Mutating a minibinder against a MarR family regulator

The starting design was a helical minibinder of 94 residues that laid its first and third helices against a MarR family transcriptional regulator from Thermoplasmatales. Nothing was measured: the structures and outcomes described here were all computed predictions.

Target sequence: MQAHMVSMMLEQREMPPSAKLVLRVLRELKIATVKRLEEETGLSRRTLMYAIKVLKEAGLIETQICLTDTRKRFYCIRLGSPET

Starting binder sequence: PSPMEIWEDRIRDEIMDIMIDMYNEAMRAVSKARSKREARRAIIRHLRQGIRKLLRIRRRVRDNAKLRRDVLAGIAWITRKALEVMRRVAAMPQ

The two are predicted to dock like this:
């Protein structure tokens, strides 16, 4: 119930096509870097970073820092997001 | 950026690629497995491959303390993820 309602609300929002593409790719990859997302989406770095920003502000994805260089980040779907 | 910084950046990208490839490939193999035994074997295979690749990087960075820490963090991360995927397999119906 809750996840279905949130999914419907998000689809009613005007999300850029690039953000929708990134979200779809993350559902398939489970976890990815910016470099891997560039490869999979074909988006320019600039467009990809904007899409990531939109998704983070919408609460749909989250980041992990695992290495000593904090600029190197993984992106994944936030637990409890409406779509699988 | 200096040549050293470019090289360090490339090494970190290699480490991260190994990490995400291990997890994603293990998850994909589990989704296609026909049994729990097949799934567990696939997880172990991908973990061993990831560790082997990371140990090769360790030799290339033995004089760089931060990159050595990054390799160890990578090994720890993929080991933890393999255990996570093993728990998911254990919860699956036979």
């Amino acid at each position: 119930m809750q996840a279905h309602m949130v999914s419907m609300m998000l689809e009613q929002r005007e999300m850029p096509p690039s953000a929708k593409l990134v979200l779809r790719v993350l559902r398939e990859l489970k976890i990815a870097t910016v470099k891997r997302l560039e490869e999979e989406t074909g988006l320019s770095r600039r467009t990809l970073m904007y899409a990531i920003k939109v998704l983070k502000e919408a609460g749909l994805i989250e980041t992990q820092i695992c290495l000593t260089d904090t600029r190197k980040r993984f992106y994944c779907i936030r637990l409890g997001s409406p779509e699988t | 950026p200096s040549p050293m910084e470019i090289w360090e950046d490339r090494i970190r990208d290699e480490i991260m690629d190994i990490m995400i490839d291990m997890y994603n490939e293990a998850m994909r193999a589990v989704s296609k497995a026909r049994s729990k035994r097949e799934a567990r074997r696939a997880i172990i295979r991908h973990l061993r491959q990831g560790i082997r690749k990371l140990l090769r990087i360790r030799r290339r960075v033995r004089d760089n303390a931060k990159l050595r820490r990054d390799v160890l963090a990578g090994i720890a991360w993929i080991t933890r993820k393999a255990l996570e995927v093993m728990r998911r397999v254990a919860a699956m119906p036979q």

At the center, the binder's Ile15, Met16, Met19 and Ile20 on helix 1 and Trp77 on helix 3 covered a hydrophobic patch formed by the target's Ile31, Cys66, Leu67 and Phe74. Around it, the binder's Asp9 and Asp13 paired with the target's Lys72, and binder Asp17 and Asp21 with the target's Arg36.

The first mutant carried D17N and I20R, and its complex was predicted to be far looser than the starting one. Binder Asp17 had formed a salt bridge with the target's Arg36, while Ile20 had rested on the target's Ile31, Arg36 and Phe74. The mutant could not be placed reliably. Removing an acid and adding a positive charge beside a target arginine probably turned attraction into repulsion. The starting design remained the current lead.

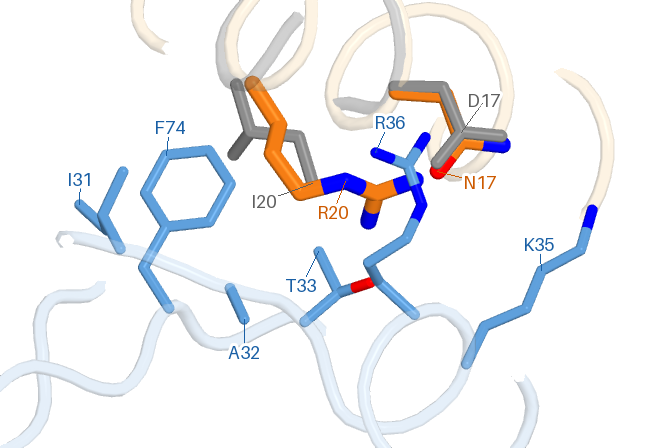
Close-up of I20R and D17N laid onto the earlier pose, with old side chains gray, new ones orange, and target residues including Ile31, Arg36 and Phe74 blue. Throughout, dashed lines are the polar contacts of just the one model drawn; some don't hold up in repeat predictions, and the text doesn't count them.

D13S and A73I together were expected to lower affinity. On helix 1, Ser13 gave up the salt bridge to the target's Lys72 and only grazed its Phe74, and binder Met16 lost contact with target Lys72 and Arg73. On helix 3, Ala73 had just brushed the target's Cys66, whereas Ile73 leaned on its Leu67. The added hydrophobic contact apparently did not make up for the losses.

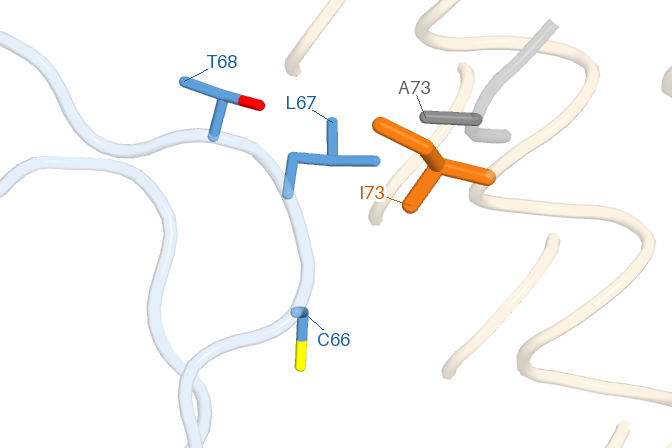
Close-up of A73I with the target's Cys66, Leu67 and Thr68.

The D9G and D17E mutant was modelled as binding far less tightly than the current lead, with no dependable arrangement on the target. The original aspartates had paired with the target's Lys72 and Arg36, respectively. Glycine removes a charge and tends to loosen a helix, while glutamate holds its charge farther out, so either could have disturbed helix 1.

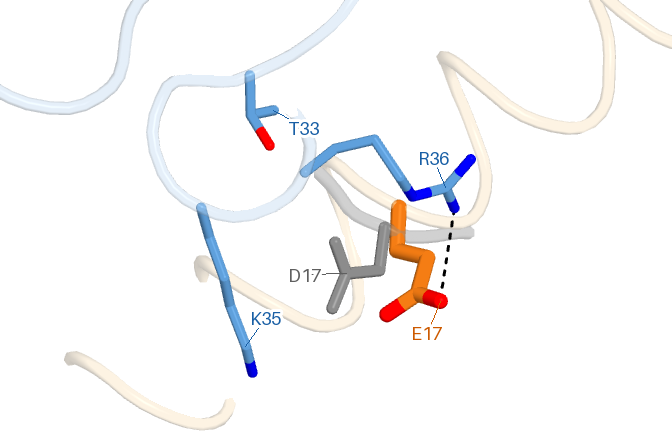
Close-up of D17E with the target's Thr33, Lys35 and Arg36.

With D9Y and D13E in place, predicted binding was far worse. Both aspartates had engaged the target's Lys72, although Asp9 also lay near the like charge of target Asp69. No clear binding mode emerged. Replacing one acid with a neutral ring and lengthening the other may have spoiled their shared hold on the lysine.

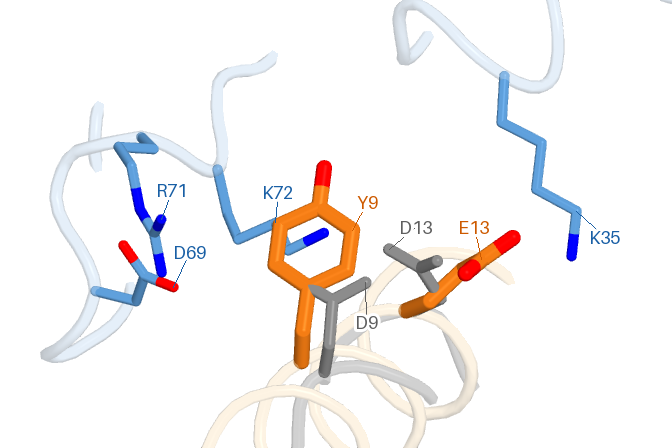
D9Y and D13E laid onto the earlier pose, near the target's Asp69, Arg71 and Lys72.

The complex bearing N24S and D70E was computed to be much looser, and its geometry was uncertain. Binder Asn24 had hydrogen bonded to the backbone of the target's Leu29 and Ile31, and binder Asp70 to both the backbone and side chain of target Thr68. Such bonds depend on reach, which may explain why two mild-looking substitutions cost so much.

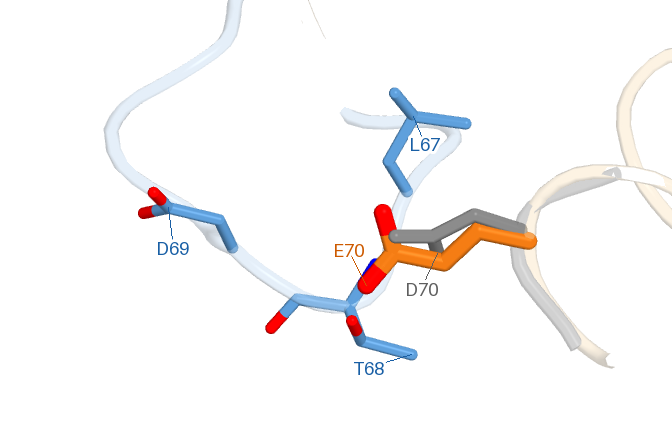
D70E laid onto the earlier pose, beside the target's Leu67, Thr68 and Asp69.

R12M, I20V and D70K were expected to reduce affinity. Met12 kept Arg12's contact with the target's Leu67 but lost those with its Thr68, Asp69 and Lys72. Val20 still touched target Ile31 and Phe74 but no longer Arg36, which also lost its salt bridge to binder Asp17. Lys70 hydrogen bonded to target Thr68 and the Leu67 backbone, without the aspartate's packing. The cost probably reflected several small losses.

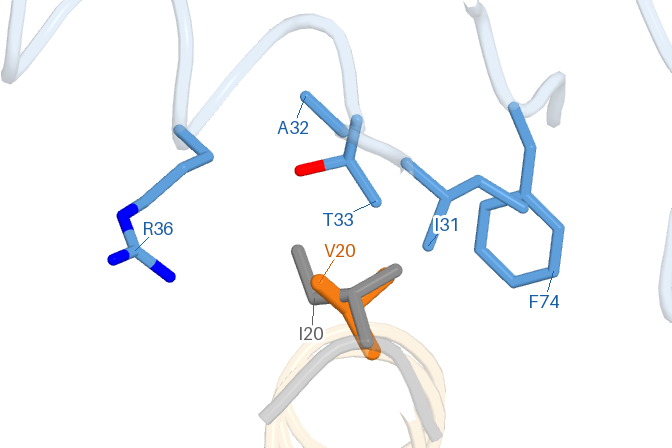
Close-up of I20V with the target's Ile31, Arg36 and Phe74.

The mutant combining R12W, Y23L and K66A was predicted to bind far less tightly and found no convincing placement. Binder Arg12 had hydrogen bonded to the target's Thr68, which binder Lys66 only skimmed, and Tyr23 had lain against target Lys30 and Ile31. A rigid tryptophan may have fitted the polar loop poorly, and leucine offers less surface than tyrosine.

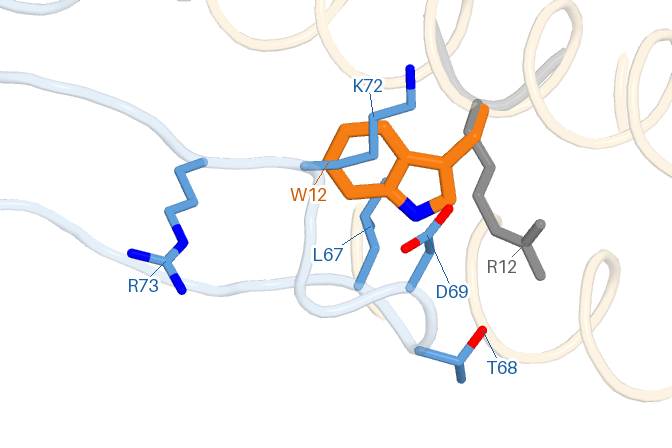
R12W laid onto the earlier pose, among the target's Leu67, Thr68, Asp69 and Lys72.

With Y23F, K66Q and D70E, modelled binding was far worse, leaving no trustworthy contacts to inspect. Phe23 retained the ring that had met the target's Lys30 and Ile31, and binder Lys66 had made little contact. D70E had now appeared in two mutants with very poor predictions, suggesting that the target's Thr68 preferred the shorter acid, though that mutation was never tested alone.

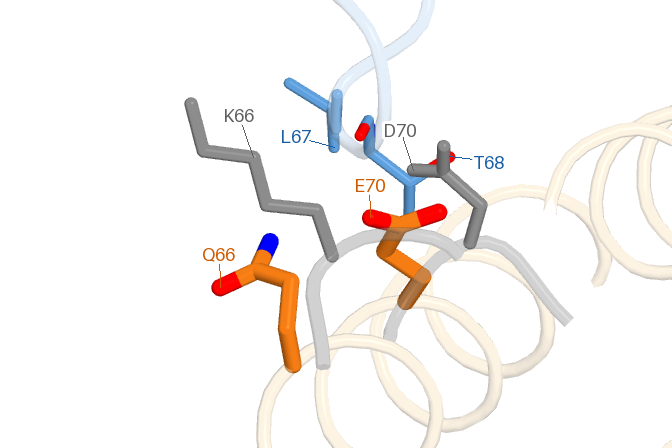
Close-up of D70E and K66Q with the target's Leu67 and Thr68.

The complex carrying I15R and I20F was predicted to be far looser, and no credible structure came out for it. Binder Ile15 had covered the target's Leu67, and Ile20 its Ile31, Arg36 and Phe74. A charge against the hydrophobic patch could have been costly, as could a ring too bulky for the space.

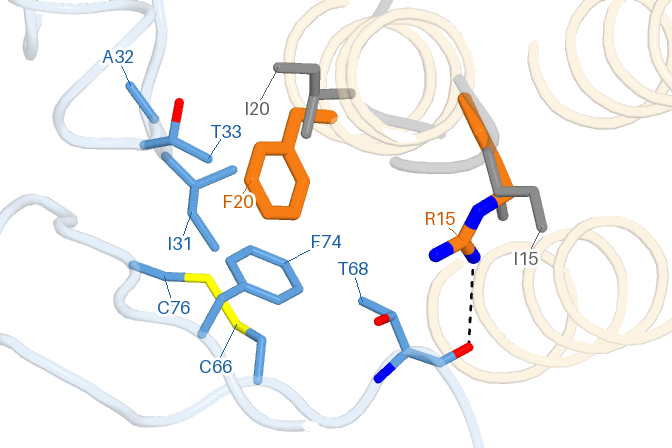
Close-up of I20F and I15R with the target's Ile31, Cys66, Thr68 and Phe74.

D9Y and K66N were expected to lower affinity sharply, and the mutant had no settled orientation. Tyrosine again removed an acid that had paired with the target's Lys72. Asparagine is also a poorer helix former than lysine, so position 66 could have mattered through the shape of binder helix 3.

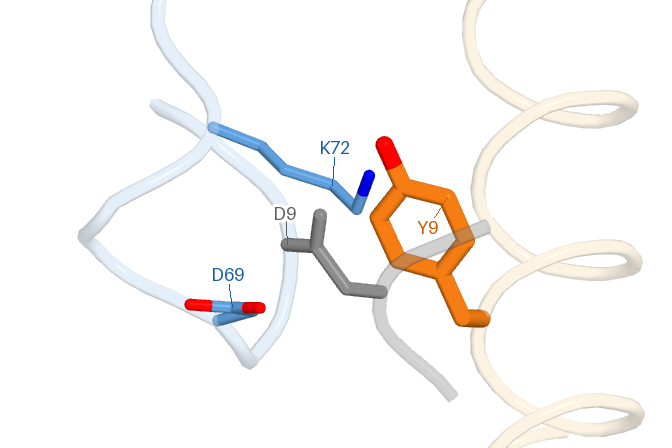
Close-up of D9Y with the target's Asp69 and Lys72.

The M16A and D21E mutant was computed to bind far less tightly, with its position left in doubt. Binder Met16 had stretched across the target's Thr33, Leu67, Lys72, Arg73 and Phe74, so alanine probably left a hollow in the middle of the interface. Lengthening binder Asp21 may also have upset its salt bridge to target Arg36.

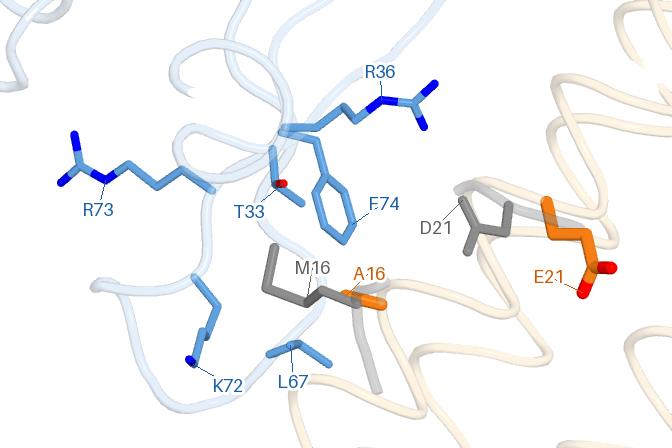
Close-up of M16A and D21E with the target's Thr33, Arg36, Leu67 and Phe74.

With R12W, D17H and K66M, predicted binding was much worse, and the new contacts could not be read. Tryptophan replaced the arginine that had bonded to the target's Thr68, and a mostly neutral histidine replaced a partner of target Arg36. Either seemed a likelier cause than losing the glancing contact of binder Lys66.

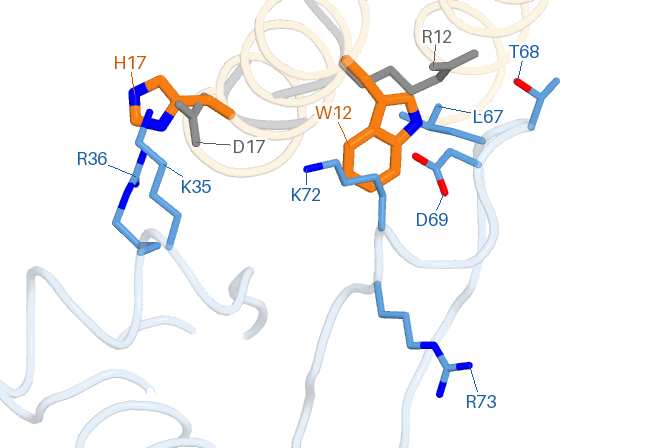
R12W and D17H laid onto the earlier pose, near the target's Arg36, Thr68, Asp69 and Lys72.

The complex bearing D17E, M19G and D21F was modelled as far looser and had no well-defined geometry. Both acids facing the target's Arg36 were altered, and glycine removed the side chain that had covered target Cys66 and Phe74. Helix 1 may have lost charge pairing, packing and rigidity all at once.

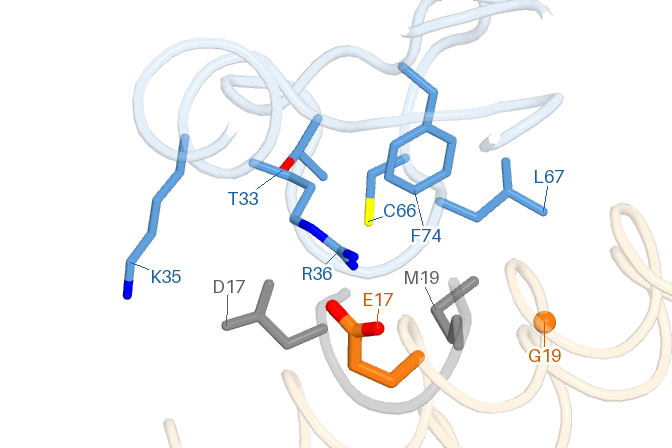
Close-up of M19G and D17E with the target's Arg36, Cys66, Leu67 and Phe74.

M19L and A73L were expected to raise affinity, and this mutant became the current lead. Leu19 kept the methionine's contact with the target's Phe74 but let go of its Cys66. Binder Leu73 covered that cysteine, which alanine had hardly reached, along with target Leu67, and binder Arg69 came to rest on target Thr68. The two leucines may have shared out the hydrophobic patch more effectively. Isoleucine at 73 had come with a different partner mutation, so the comparison did not establish leucine as the better residue.

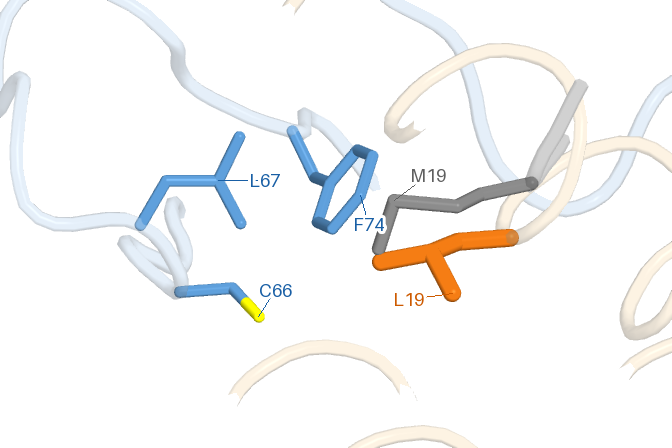
Close-up of M19L with the target's Cys66, Leu67 and Phe74.

The mutant adding I20A, W77Q and K81F was predicted to bind more tightly than the current lead, and all three mutations were carried forward. Binder Trp77 had lain on the target's Ile31, Cys66 and Phe74 and hydrogen bonded to its Gln64. Gln77 instead bonded to the backbone of target Ile65 and Leu67 and rested against that leucine. Binder Lys81 had scarcely met the target, but Phe81 covered target Ile31 and Phe74, from which the smaller Ala20 had largely withdrawn.

The binder also shifted on the target. Its Asp9 switched from target Lys72 to Arg71, its Met16 reached target Cys66, and its Glu84 bonded to target Gln64, while its Arg12 lost contacts with target Leu67 and Thr68. The mutations plausibly worked as a set, with the new ring taking over the hydrophobic job and freeing position 77 for backbone hydrogen bonds.

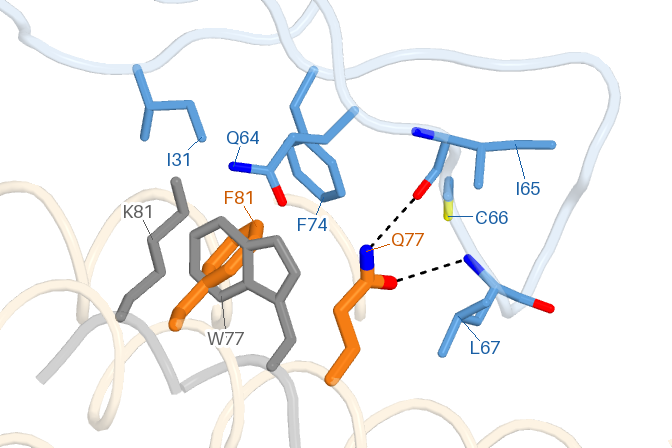
Close-up of W77Q and K81F with the target's Ile31, Ile65, Leu67 and Phe74.

With L72P and E84Q added, modelled binding was better, making this the current lead. Neither leucine nor proline at binder position 72 made a lasting contact with the target, and Gln84 hydrogen bonded to the target's Gln64 just as the glutamate had. The contacts did not explain the gain, and proline would ordinarily be expected to strain a helix.

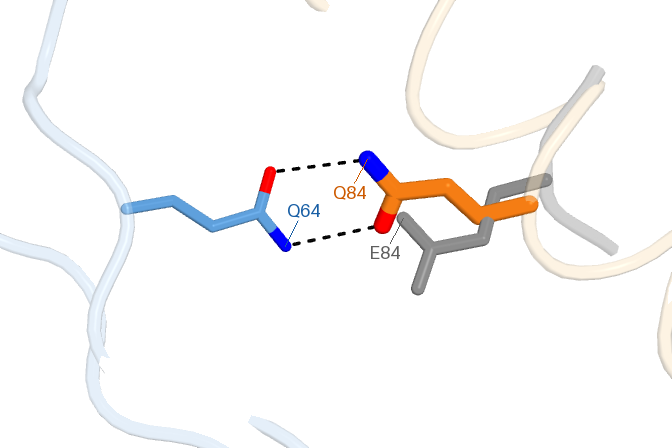
Close-up of E84Q with the target's Gln64.

The complex bearing L73Y and Q77W was computed to be far looser than that of the current lead. Where Leu73 had touched only the target's Leu67, Tyr73 also spread over its Cys66 and Thr68. Trp77 regained its old hydrophobic contacts and its bond to target Gln64, but the glutamine's backbone bonds were gone. The binder moved, its Asp9 returning to target Lys72 and its Ile15 and Asp70 coming off target Thr68. With binder Phe81 already present, two more large rings probably overcrowded the patch.

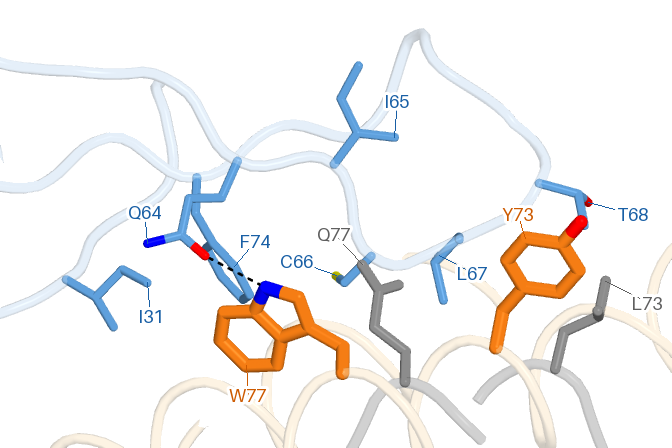
Close-up of Q77W and L73Y with the target's Ile31, Gln64, Cys66, Leu67 and Phe74.

Q77E and F81Q were expected to lower affinity and were not kept. Glu77 lay against the target's Cys66 without the glutamine's bonds to the backbone of target Ile65 and Leu67, perhaps because a carboxylate cannot donate a hydrogen bond. Gln81 only brushed target Ile31 and Phe74, which the ring had covered. Helix 3 thus seemed to lose both a polar and a hydrophobic anchor.

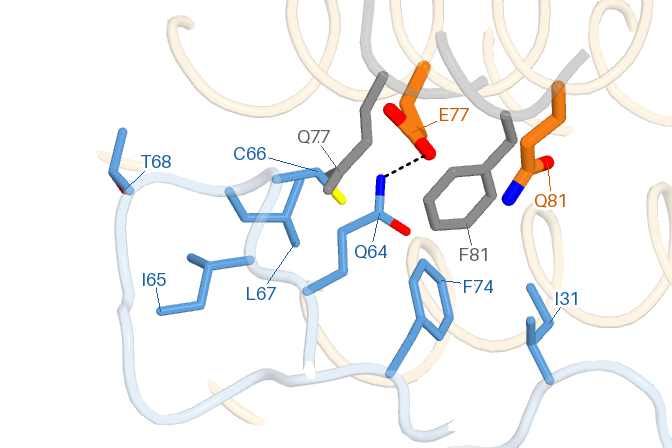
Close-up of Q77E and F81Q with the target's Ile31, Ile65, Cys66, Leu67 and Phe74.

The best design overall carried M19L, I20A, L72P, A73L, W77Q, K81F and E84Q. It was predicted to bind far better than the starting design, and its interface was modelled with confidence.

Final binder sequence: PSPMEIWEDRIRDEIMDILADMYNEAMRAVSKARSKREARRAIIRHLRQGIRKLLRIRRRVRDNAKLRRDVPLGIAQITRFALQVMRRVAAMPQ

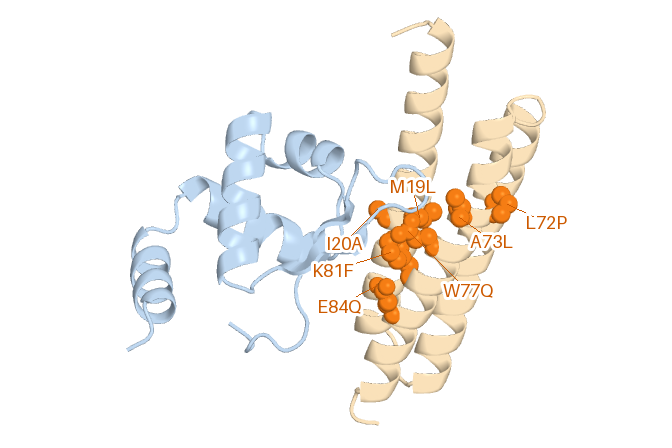
The whole final complex, with the target pale blue, the binder pale orange, and side chains that differ from the start as orange spheres.

For this target, the predictions favored a binder that covered Ile31, Cys66, Leu67 and Phe74 without crowding them. On the binder, that meant a long, flexible Met16, leucines at 19 and 73, and an aromatic ring at 81 accompanied by a small residue at 20. They also favored amides at 24 and 77 to hydrogen bond with the target's backbone, another at 84 facing its Gln64, and Tyr23 against its Lys30 and Ile31. At the rim, the preferred design kept Asp9 and Asp13 opposite the target's Arg71 and Lys72, and Arg12 and Asp70 beside its Thr68.

Because every mutant combined mutations, these preferences apply most safely to the combinations. The predictions went against mutants that stripped binder position 16 or 19 of its bulk, put arginine at 15 or 20, replaced the aspartates of helix 1, or placed tryptophan at 12 or glutamate at 70. Once Phe81 was in place, they favored leucine at 73 and glutamine at 77 over further large rings.